A surface that mixes nonpolar and charged side chains poses a problem of desolvation: whatever covers it displaces water from both kinds of group, and buried polar atoms need new partners. The site considered here, formed by helices and loops of a thiol-disulfide isomerase/thioredoxin from Actinomycetes, was such a surface. The binder was an antibody Fv.

Target sequence: MSDTLVLTAADLGGPLGERATLVQFSTAFCQPCRAARRVLGEVGAMLDGVEYVEIDAESHLDLVRRLDVLRTPTVLVLDAEGRVATRADGPPTKPAVIAALGTVL

Starting design: VH: QVQLQESGPGLVKPSQTLSLTCSFSGFSLSTSGSGVGWIRQPSGKGLEWLAHIWFSGAKAYNPSLKSRLTISKDTSKNQVSLKITSVTAADTAVYFCAHSKSPNGASAYWGQGTLVTVSS VL: DIQMTQSTSSLSASVGDRVTITCRASQSVDNLLNWYQQKPGKAVKLLIYYASKLQSGVPSRFSGSGSGTDYTLTISSLQQEDFATYFCQQSSNVPFTFGQGTKLEIK

Predicted starting complex, target first:
Amino acid sequence: MSDTLVLTAADLGGPLGERATLVQFSTAFCQPCRAARRVLGEVGAMLDGVEYVEIDAESHLDLVRRLDVLRTPTVLVLDAEGRVATRADGPPTKPAVIAALGTVL
Amino acid sequence: QVQLQESGPGLVKPSQTLSLTCSFSGFSLSTSGSGVGWIRQPSGKGLEWLAHIWFSGAKAYNPSLKSRLTISKDTSKNQVSLKITSVTAADTAVYFCAHSKSPNGASAYWGQGTLVTVSS
Amino acid sequence: DIQMTQSTSSLSASVGDRVTITCRASQSVDNLLNWYQQKPGKAVKLLIYYASKLQSGVPSRFSGSGSGTDYTLTISSLQQEDFATYFCQQSSNVPFTFGQGTKLEIK
Repeated sequence: MSDTLVLTAADLGGPLGERATLVQFSTAFCQPCRAARRVLGEVGAMLDGVEYVEIDAESHLDLVRRLDVLRTPTVLVLDAEGRVATRADGPPTKPAVIAALGTVL
Repeated sequence: QVQLQESGPGLVKPSQTLSLTCSFSGFSLSTSGSGVGWIRQPSGKGLEWLAHIWFSGAKAYNPSLKSRLTISKDTSKNQVSLKITSVTAADTAVYFCAHSKSPNGASAYWGQGTLVTVSS
Repeated sequence: DIQMTQSTSSLSASVGDRVTITCRASQSVDNLLNWYQQKPGKAVKLLIYYASKLQSGVPSRFSGSGSGTDYTLTISSLQQEDFATYFCQQSSNVPFTFGQGTKLEIK
């Protein structure tokens, strides 16, 4: 069994959410990243203990390689310990984000 | 199998704090996806969502009431509590607790409700 | 806040009728829409979640449909025990608001 991928506060450039963290990997010229940002920002804002973190893929190449981020947006849902519980390649719908959070909340 | 029961003071004077407890069985708040919420219904009126707490301790509050609401859980006792400060007559209602099994937060199982009247 | 409007507050129908109850959201709720049944003296019952998914133990005569802002609950053949008030609720944004309710009265 391979190890679970874990992101740290150093990887995020800030603290993990107390209960969950929503992470988007994005670039400056990514149209679908704007839709993802809106959805993730809205979901994070409505829940205490959930953080939203956006990571510029072009300035974080070591992290991008470690996580095998092949396209933007790539969206991760982390549990309280920073373990990757869910991954989406492409912009997720709001229902999908809420469903993924339900697995870690 | 799943059962929830609300308990509360019945009568509360204005400006006091209303404390409610939801005692439940048939599920645990230590289970992924599990949550308990509070909903109220004034007499002859619609339902108003108040707050929700998930197994992890994550919380959501109705923003119009957030400054007066505190939701908490005691997983070992299978209880969830709600406090509402500075009550007025507008807080008179039947208070329900409900369990969500679904990640989307739908309230699958409800208690019977407990009436709380705010009166001088 | 997302406003949920059930335009019909009261609806009369006979046993065996097909009944539809509508619910309109003030903005898209992305199918995060639930339907509940409330009877006096009984616990509230979840019927439909995620717009169209039937809750376990709910009779198959109940169904949900819709998308975006417009949703419906359908009872395909009304039974005497279906006399109740029906509420929609969105779970897209906090607060998770309910419609005002539609009271279904059996003739």

The prefixes H: and L: mark the binder's heavy and light chains, and unprefixed residues belong to the target. Numbering is sequential along each chain and follows no antibody scheme. All structures and changes in binding came from computation, and none was measured. Each trial was built on the running best and compared with it.

Trial 1, H:p.Pro103Ile in CDR-H3, was predicted to strengthen binding. The starting design could not be placed reliably on the target, whereas H:Ile103 lay against Ile98, Leu101 and Leu105. A branched hydrocarbon plausibly suited this aliphatic patch, although removing proline's constraint on the loop may also have helped. The variant became the running best.

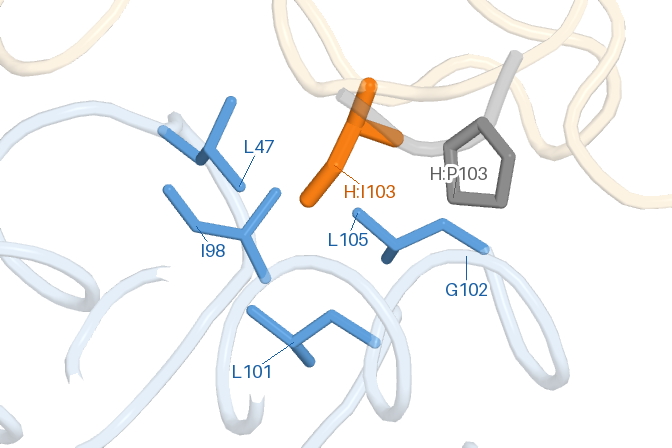
H:p.Pro103Ile near Ile98, Leu101 and Leu105, with the old side chain gray, the new one orange and target residues blue. The close-ups each come from a single predicted structure, whose polar contacts are dashed; the text goes by what most predictions agree on, which may be fewer bonds.

In trial 2, L:p.Asn93Ser in CDR-L3 underperformed in silico and was dropped. L:Asn93 had only grazed Glu42, Met46 and Lys94, yet the serine variant had no dependable binding geometry. Such light contacts did not readily explain the loss.

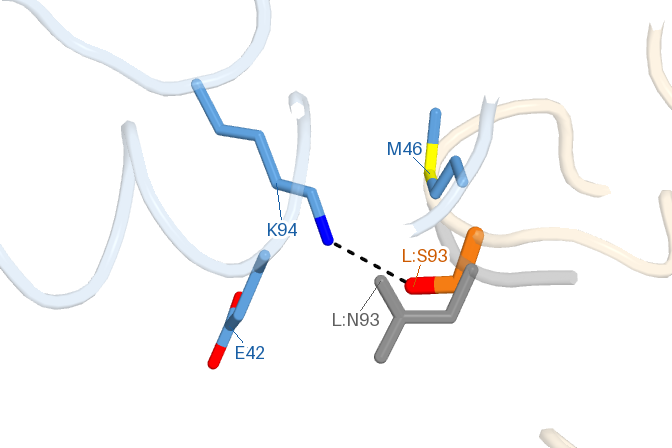
L:p.Asn93Ser beside Glu42, Met46 and Lys94.

Trial 3 introduced H:p.Ser32Phe in CDR-H1, which was predicted to weaken binding greatly. H:Ser32 had hydrogen-bonded to the backbone of Gly102 and Thr103, and after the substitution the binder's placement was uncertain. Phenylalanine has no hydroxyl, and its ring was probably too bulky so near the target's main chain. Serine stayed.

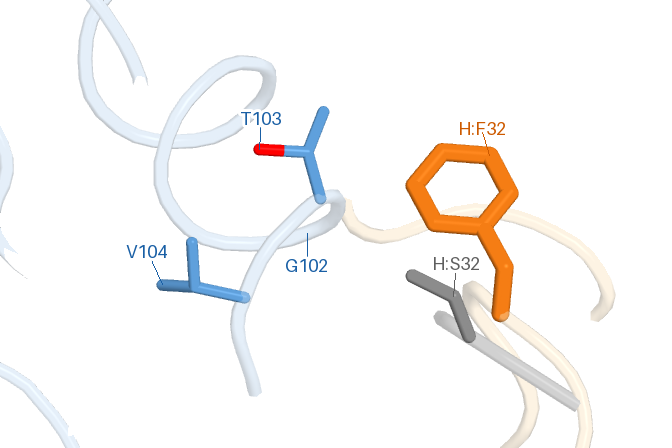
H:p.Ser32Phe with Gly102, Thr103 and Val104.

Next door, H:p.Gly33Ile in trial 4 was predicted to be very harmful and was discarded. H:Gly33 had shared a main-chain hydrogen bond with Gly102, while the variant gave no trustworthy complex. Glycine permits close approaches and backbone angles that a β-branched residue resists, so isoleucine may have disturbed a bond in which no side chain took part.

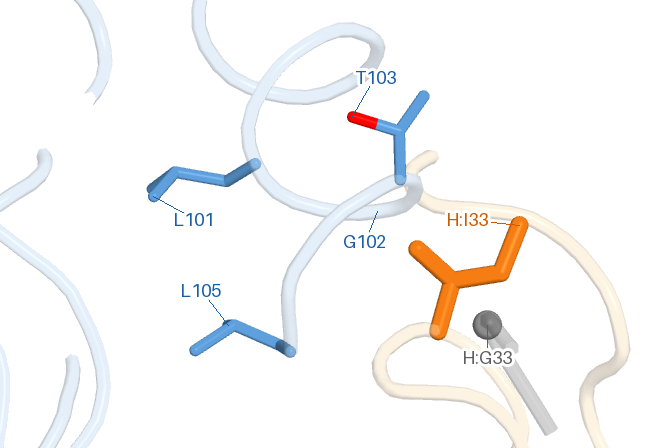
H:p.Gly33Ile near Leu101, Gly102, Thr103 and Leu105.

With L:p.Val94Tyr in CDR-L3, the design of trial 5 was predicted to bind much more weakly. L:Val94 had rested on Met46, and no clear docking emerged with tyrosine. A space that fitted valine may have had no room for a long ring with a polar tip. The running best was unchanged.

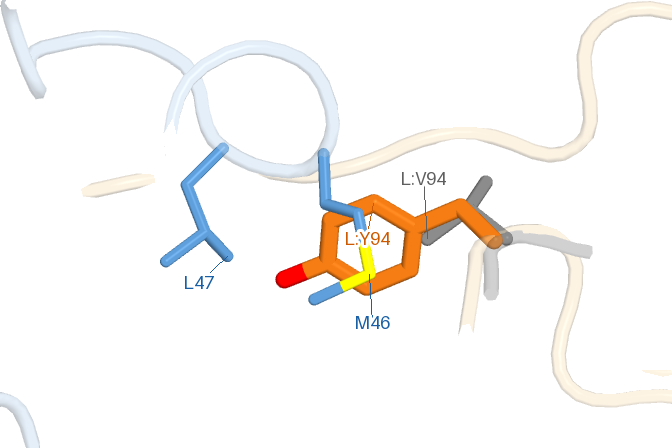
L:p.Val94Tyr beside Met46 and Leu47.

Trial 6, H:p.Trp54Leu + L:p.Asp30Glu, outperformed the running best in silico. In CDR-H2, H:Leu54 kept the tryptophan's contact with Leu47 using a smaller side chain. In CDR-L1, L:Asp30 had leaned on Pro95, whereas the longer L:Glu30 just reached Arg38 and Lys94, both of opposite charge.

Other contacts shifted too. The backbone of H:Gly57 gained a hydrogen bond to Arg19, and H:Ala60 and H:Ile103 met Leu47. The bonds from H:Ser32 to Thr103 and H:Gly33 to Gly102 disappeared, as did the packing of H:Phe55 against Val104. Neither substitution could be credited alone, and both were carried forward.

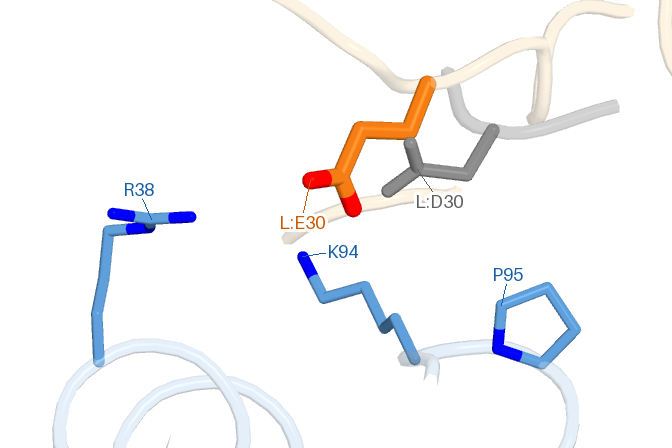
L:p.Asp30Glu with Arg38, Lys94 and Pro95.

Trial 7 combined H:p.Gly57Gln + H:p.Ala60Phe in CDR-H2 and was predicted to weaken binding sharply. H:Gly57 had bonded to Arg19 through its backbone and H:Ala60 had touched Leu47, but the variant's position was unresolved. Either enlargement could have crowded this closely apposed loop, and neither was kept.

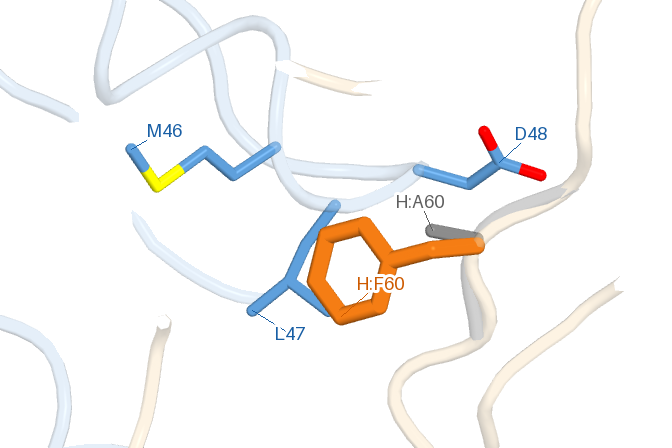
H:p.Ala60Phe near Met46, Leu47 and Asp48.

In trial 8, H:p.Ala58Ser in the same loop underperformed by a wide margin in silico. The methyl of H:Ala58 had sat against Arg19 and Leu47, and with serine the complex was poorly defined. The likely cost was burying a hydroxyl without a partner, so little added bulk need not mean little effect. Alanine remained.

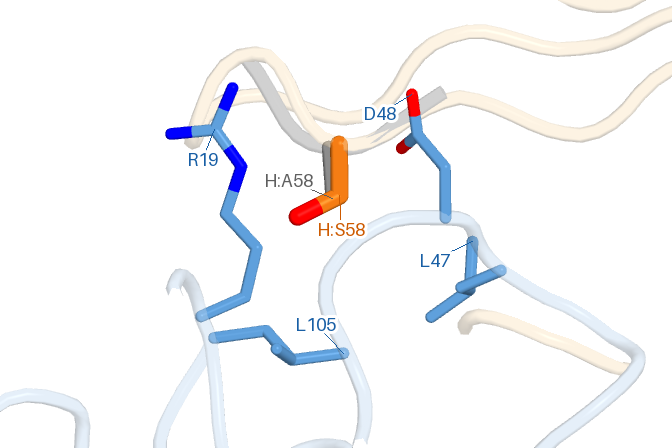
H:p.Ala58Ser among Arg19, Leu47, Asp48 and Leu105.

The pair in trial 9, H:p.Ala60Thr + H:p.Ile103Leu, was predicted to be severely harmful and was set aside. Both original residues had contacted Leu47, with H:Ile103 also covering Ile98, Leu101 and Leu105. The variant could not be positioned with confidence. Added bulk in CDR-H2 or altered branching in CDR-H3 might have been responsible, and this trial could not separate them.

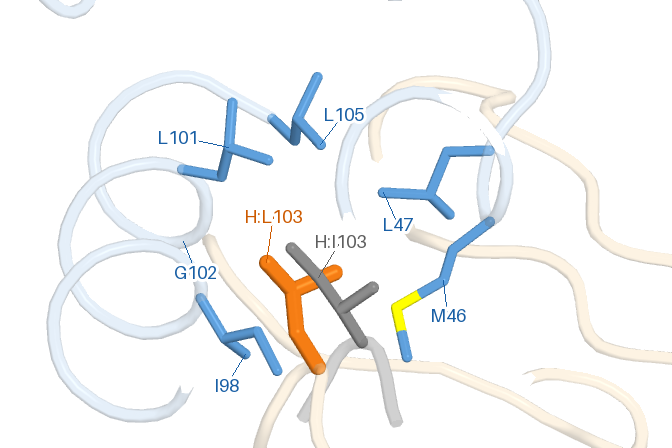
H:p.Ile103Leu with Leu47, Ile98, Leu101 and Leu105.

Trial 10 placed H:p.Gly105Phe in CDR-H3, and the design was predicted to bind more tightly. H:Gly105 had made no persistent contact, while H:Phe105 settled against Leu47, probably burying more nonpolar surface. H:Leu54 and H:Ala60 lost their packing with Leu47, and H:Gly57 its bond to Arg19. In exchange, H:Ser56 hydrogen-bonded to the backbone of the target's Leu105, H:Ala58 met that same leucine, and L:Glu30 met Pro95. This became the running best.

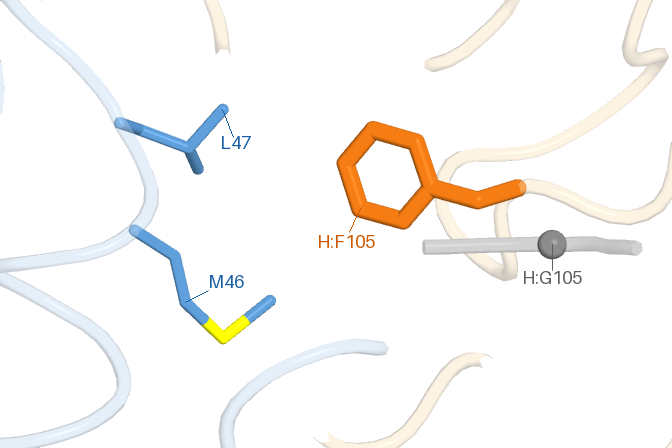
H:p.Gly105Phe beside Met46 and Leu47.

In trial 11, L:p.Asn93Trp was predicted to weaken binding. Where asparagine had only skimmed the surface, L:Trp93 pressed against Glu42 and Met46. L:Glu30 also gained a salt bridge with Arg38, and L:Leu32 reached Lys94 and Ile98. These added contacts did not explain the outcome. Since both a smaller and a larger replacement had fared worse, asparagine may have supported the loop's shape, and it was retained.

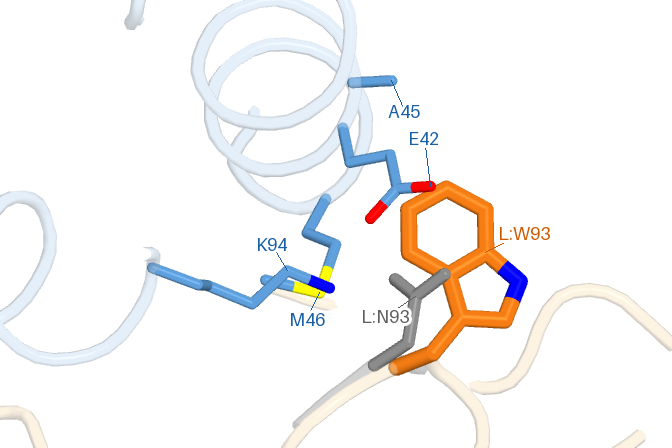
L:p.Asn93Trp near Glu42, Ala45, Met46 and Lys94.

Trial 12, H:p.Ala60Val, underperformed heavily in silico and was rejected. H:Ala60 had by then only brushed Met46 and Leu47, and H:Val60 made fuller contact with Leu47, which by itself suggested no penalty. Every variant with a larger residue here had fared badly, however, so the extra bulk may have hindered the seating of neighbouring residues.

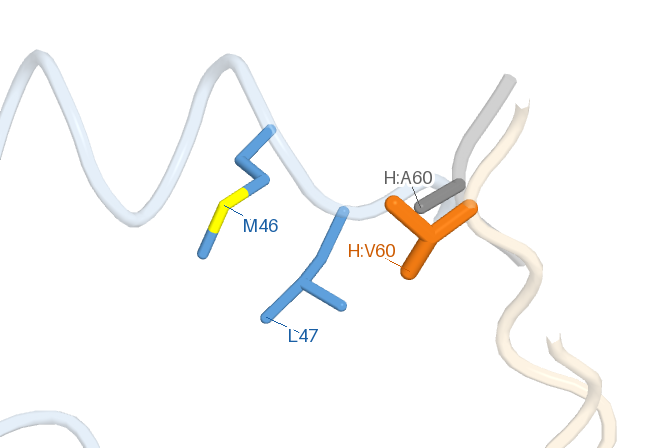
H:p.Ala60Val with Met46 and Leu47.

Taken alone in trial 13, H:p.Ile103Leu was predicted to be harmless, though no improvement. H:Ile103 had contacted Ile98 and Gly102, and leucine kept both and added Leu101. The patch apparently accepted either isomer. This pointed to H:p.Ala60Thr as the liability in trial 9, although the background had since changed. Isoleucine stayed.

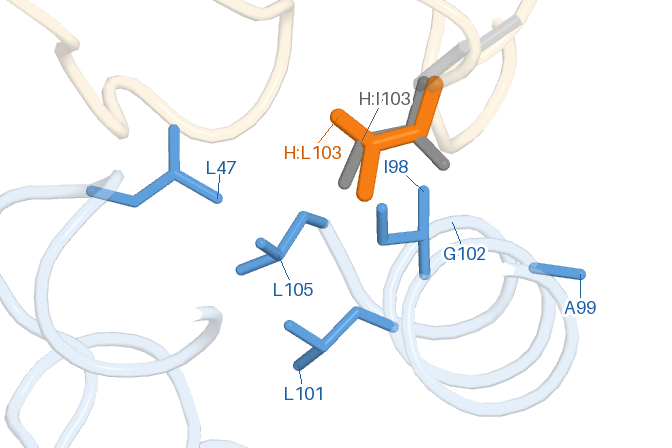
H:p.Ile103Leu near Ile98, Ala99, Leu101 and Gly102.

Trial 14, H:p.Phe55Gly in CDR-H2, left predicted binding about the same. Phenylalanine and glycine each made only glancing contact with Leu105, and elsewhere L:Ser92 gained a hydrogen bond to Lys94. The ring seemed to contribute little on balance, but the running best stood.

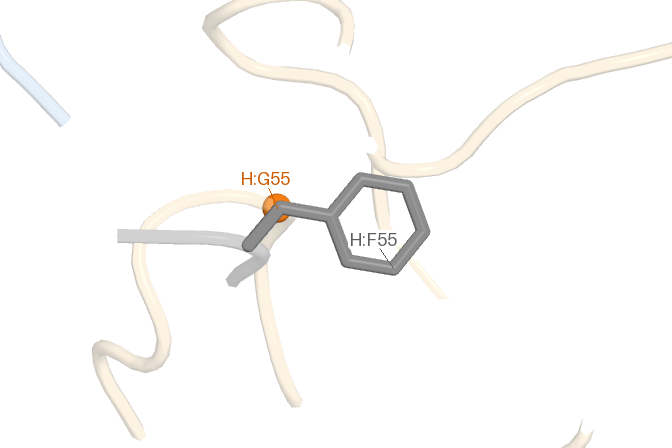
H:p.Phe55Gly, with no target residue near enough to be drawn.

In trial 15, L:p.Ser91Thr in CDR-L3 was predicted to be helpful and was carried forward. L:Ser91 had lacked any lasting contact, whereas L:Thr91 lightly touched Met46 and Ile98. H:Ala60 regained Leu47, while H:Lys59 came near the like charge of Arg19. The added methyl may have adjusted the fit against the nonpolar patch, but these contacts offered only a partial explanation.

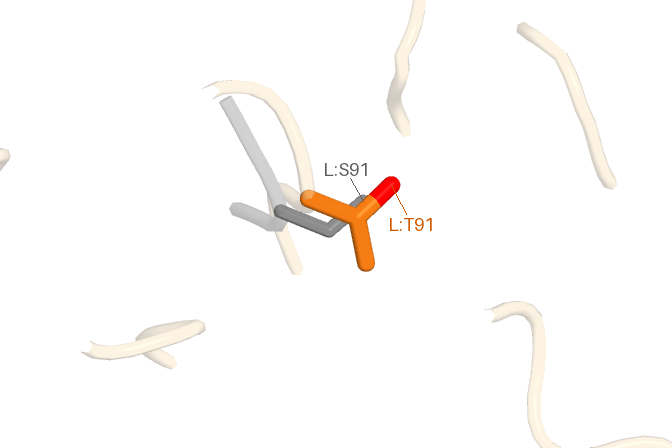
L:p.Ser91Thr, with no target residue within drawing range.

Trial 16, L:p.Ser92Tyr, performed about as well as the running best in silico and was not adopted. The backbone hydrogen bond to Lys94 survived, and the ring added packing against that lysine. H:Gly33 bonded to Gly102 again, H:Ala58 met Arg19, L:Asn93 met Met46, and H:Lys59 drew away from Arg19. Meanwhile H:Phe55 lost Val104 and H:Ala60 lost Leu47, so gains and losses may have cancelled.

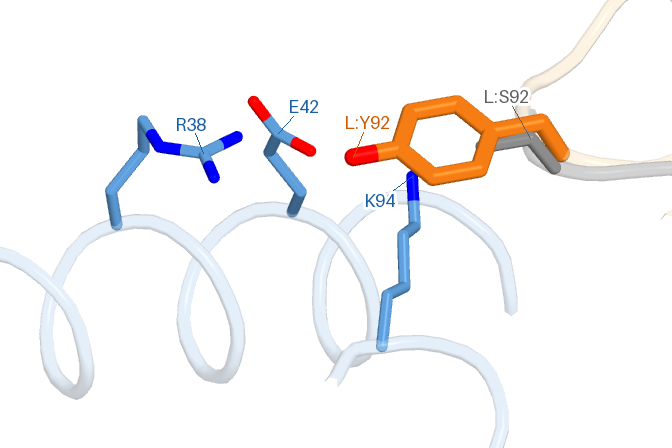
L:p.Ser92Tyr beside Arg38, Glu42 and Lys94.

The best design overall came from trial 15 and carried H:p.Trp54Leu + H:p.Pro103Ile + H:p.Gly105Phe + L:p.Asp30Glu + L:p.Ser91Thr. It was predicted to bind far more tightly than the start, with a confidently modelled interface.

Its sequence: VH: QVQLQESGPGLVKPSQTLSLTCSFSGFSLSTSGSGVGWIRQPSGKGLEWLAHILFSGAKAYNPSLKSRLTISKDTSKNQVSLKITSVTAADTAVYFCAHSKSINFASAYWGQGTLVTVSS VL: DIQMTQSTSSLSASVGDRVTITCRASQSVENLLNWYQQKPGKAVKLLIYYASKLQSGVPSRFSGSGSGTDYTLTISSLQQEDFATYFCQQTSNVPFTFGQGTKLEIK

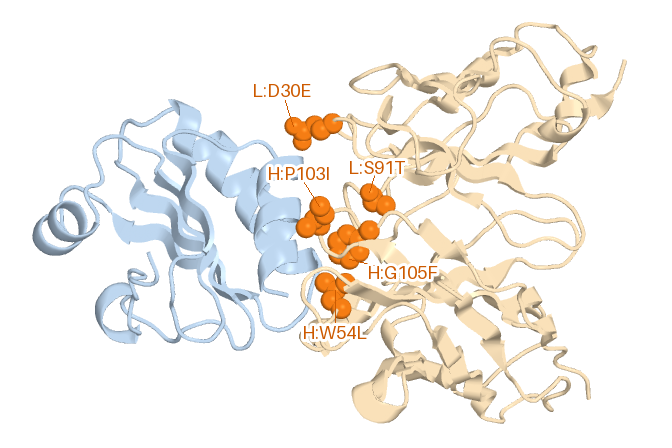
The whole final complex, with the target pale blue, the binder pale orange and side chains that differ from the start as orange spheres.

Against this target, the predictions favored hydrophobic side chains over the patch formed by Met46, Leu47, Ile98 and Leu105. That meant isoleucine or leucine at H:103 along the helix at Ala99 and Gly102, phenylalanine at H:105 on Leu47 and Ile98, and a compact valine at L:94, which shared Met46 with L:Phe96. Threonine was preferred to serine at L:91. H:Leu54, on Leu47 and Leu105, and L:Glu30, on Pro95, were supported only as a pair.

Around that patch, the modelled hydrogen bonds relied on main-chain atoms. H:Ser32, H:Ser56 and H:Ser102 engaged the backbone of Thr103, Leu105 and Gly102, respectively, while the backbones of H:Lys59 and L:Ser92 held Asp48 and Lys94. The predictions favored keeping H:Ser32, H:Gly33, H:Ala58 and H:Ala60 small and leaving L:Asn93 in place. They disfavored bulk at those small positions, a hydroxyl at H:58 and tyrosine at L:94, and extra contacts alone were no guarantee of tighter predicted binding.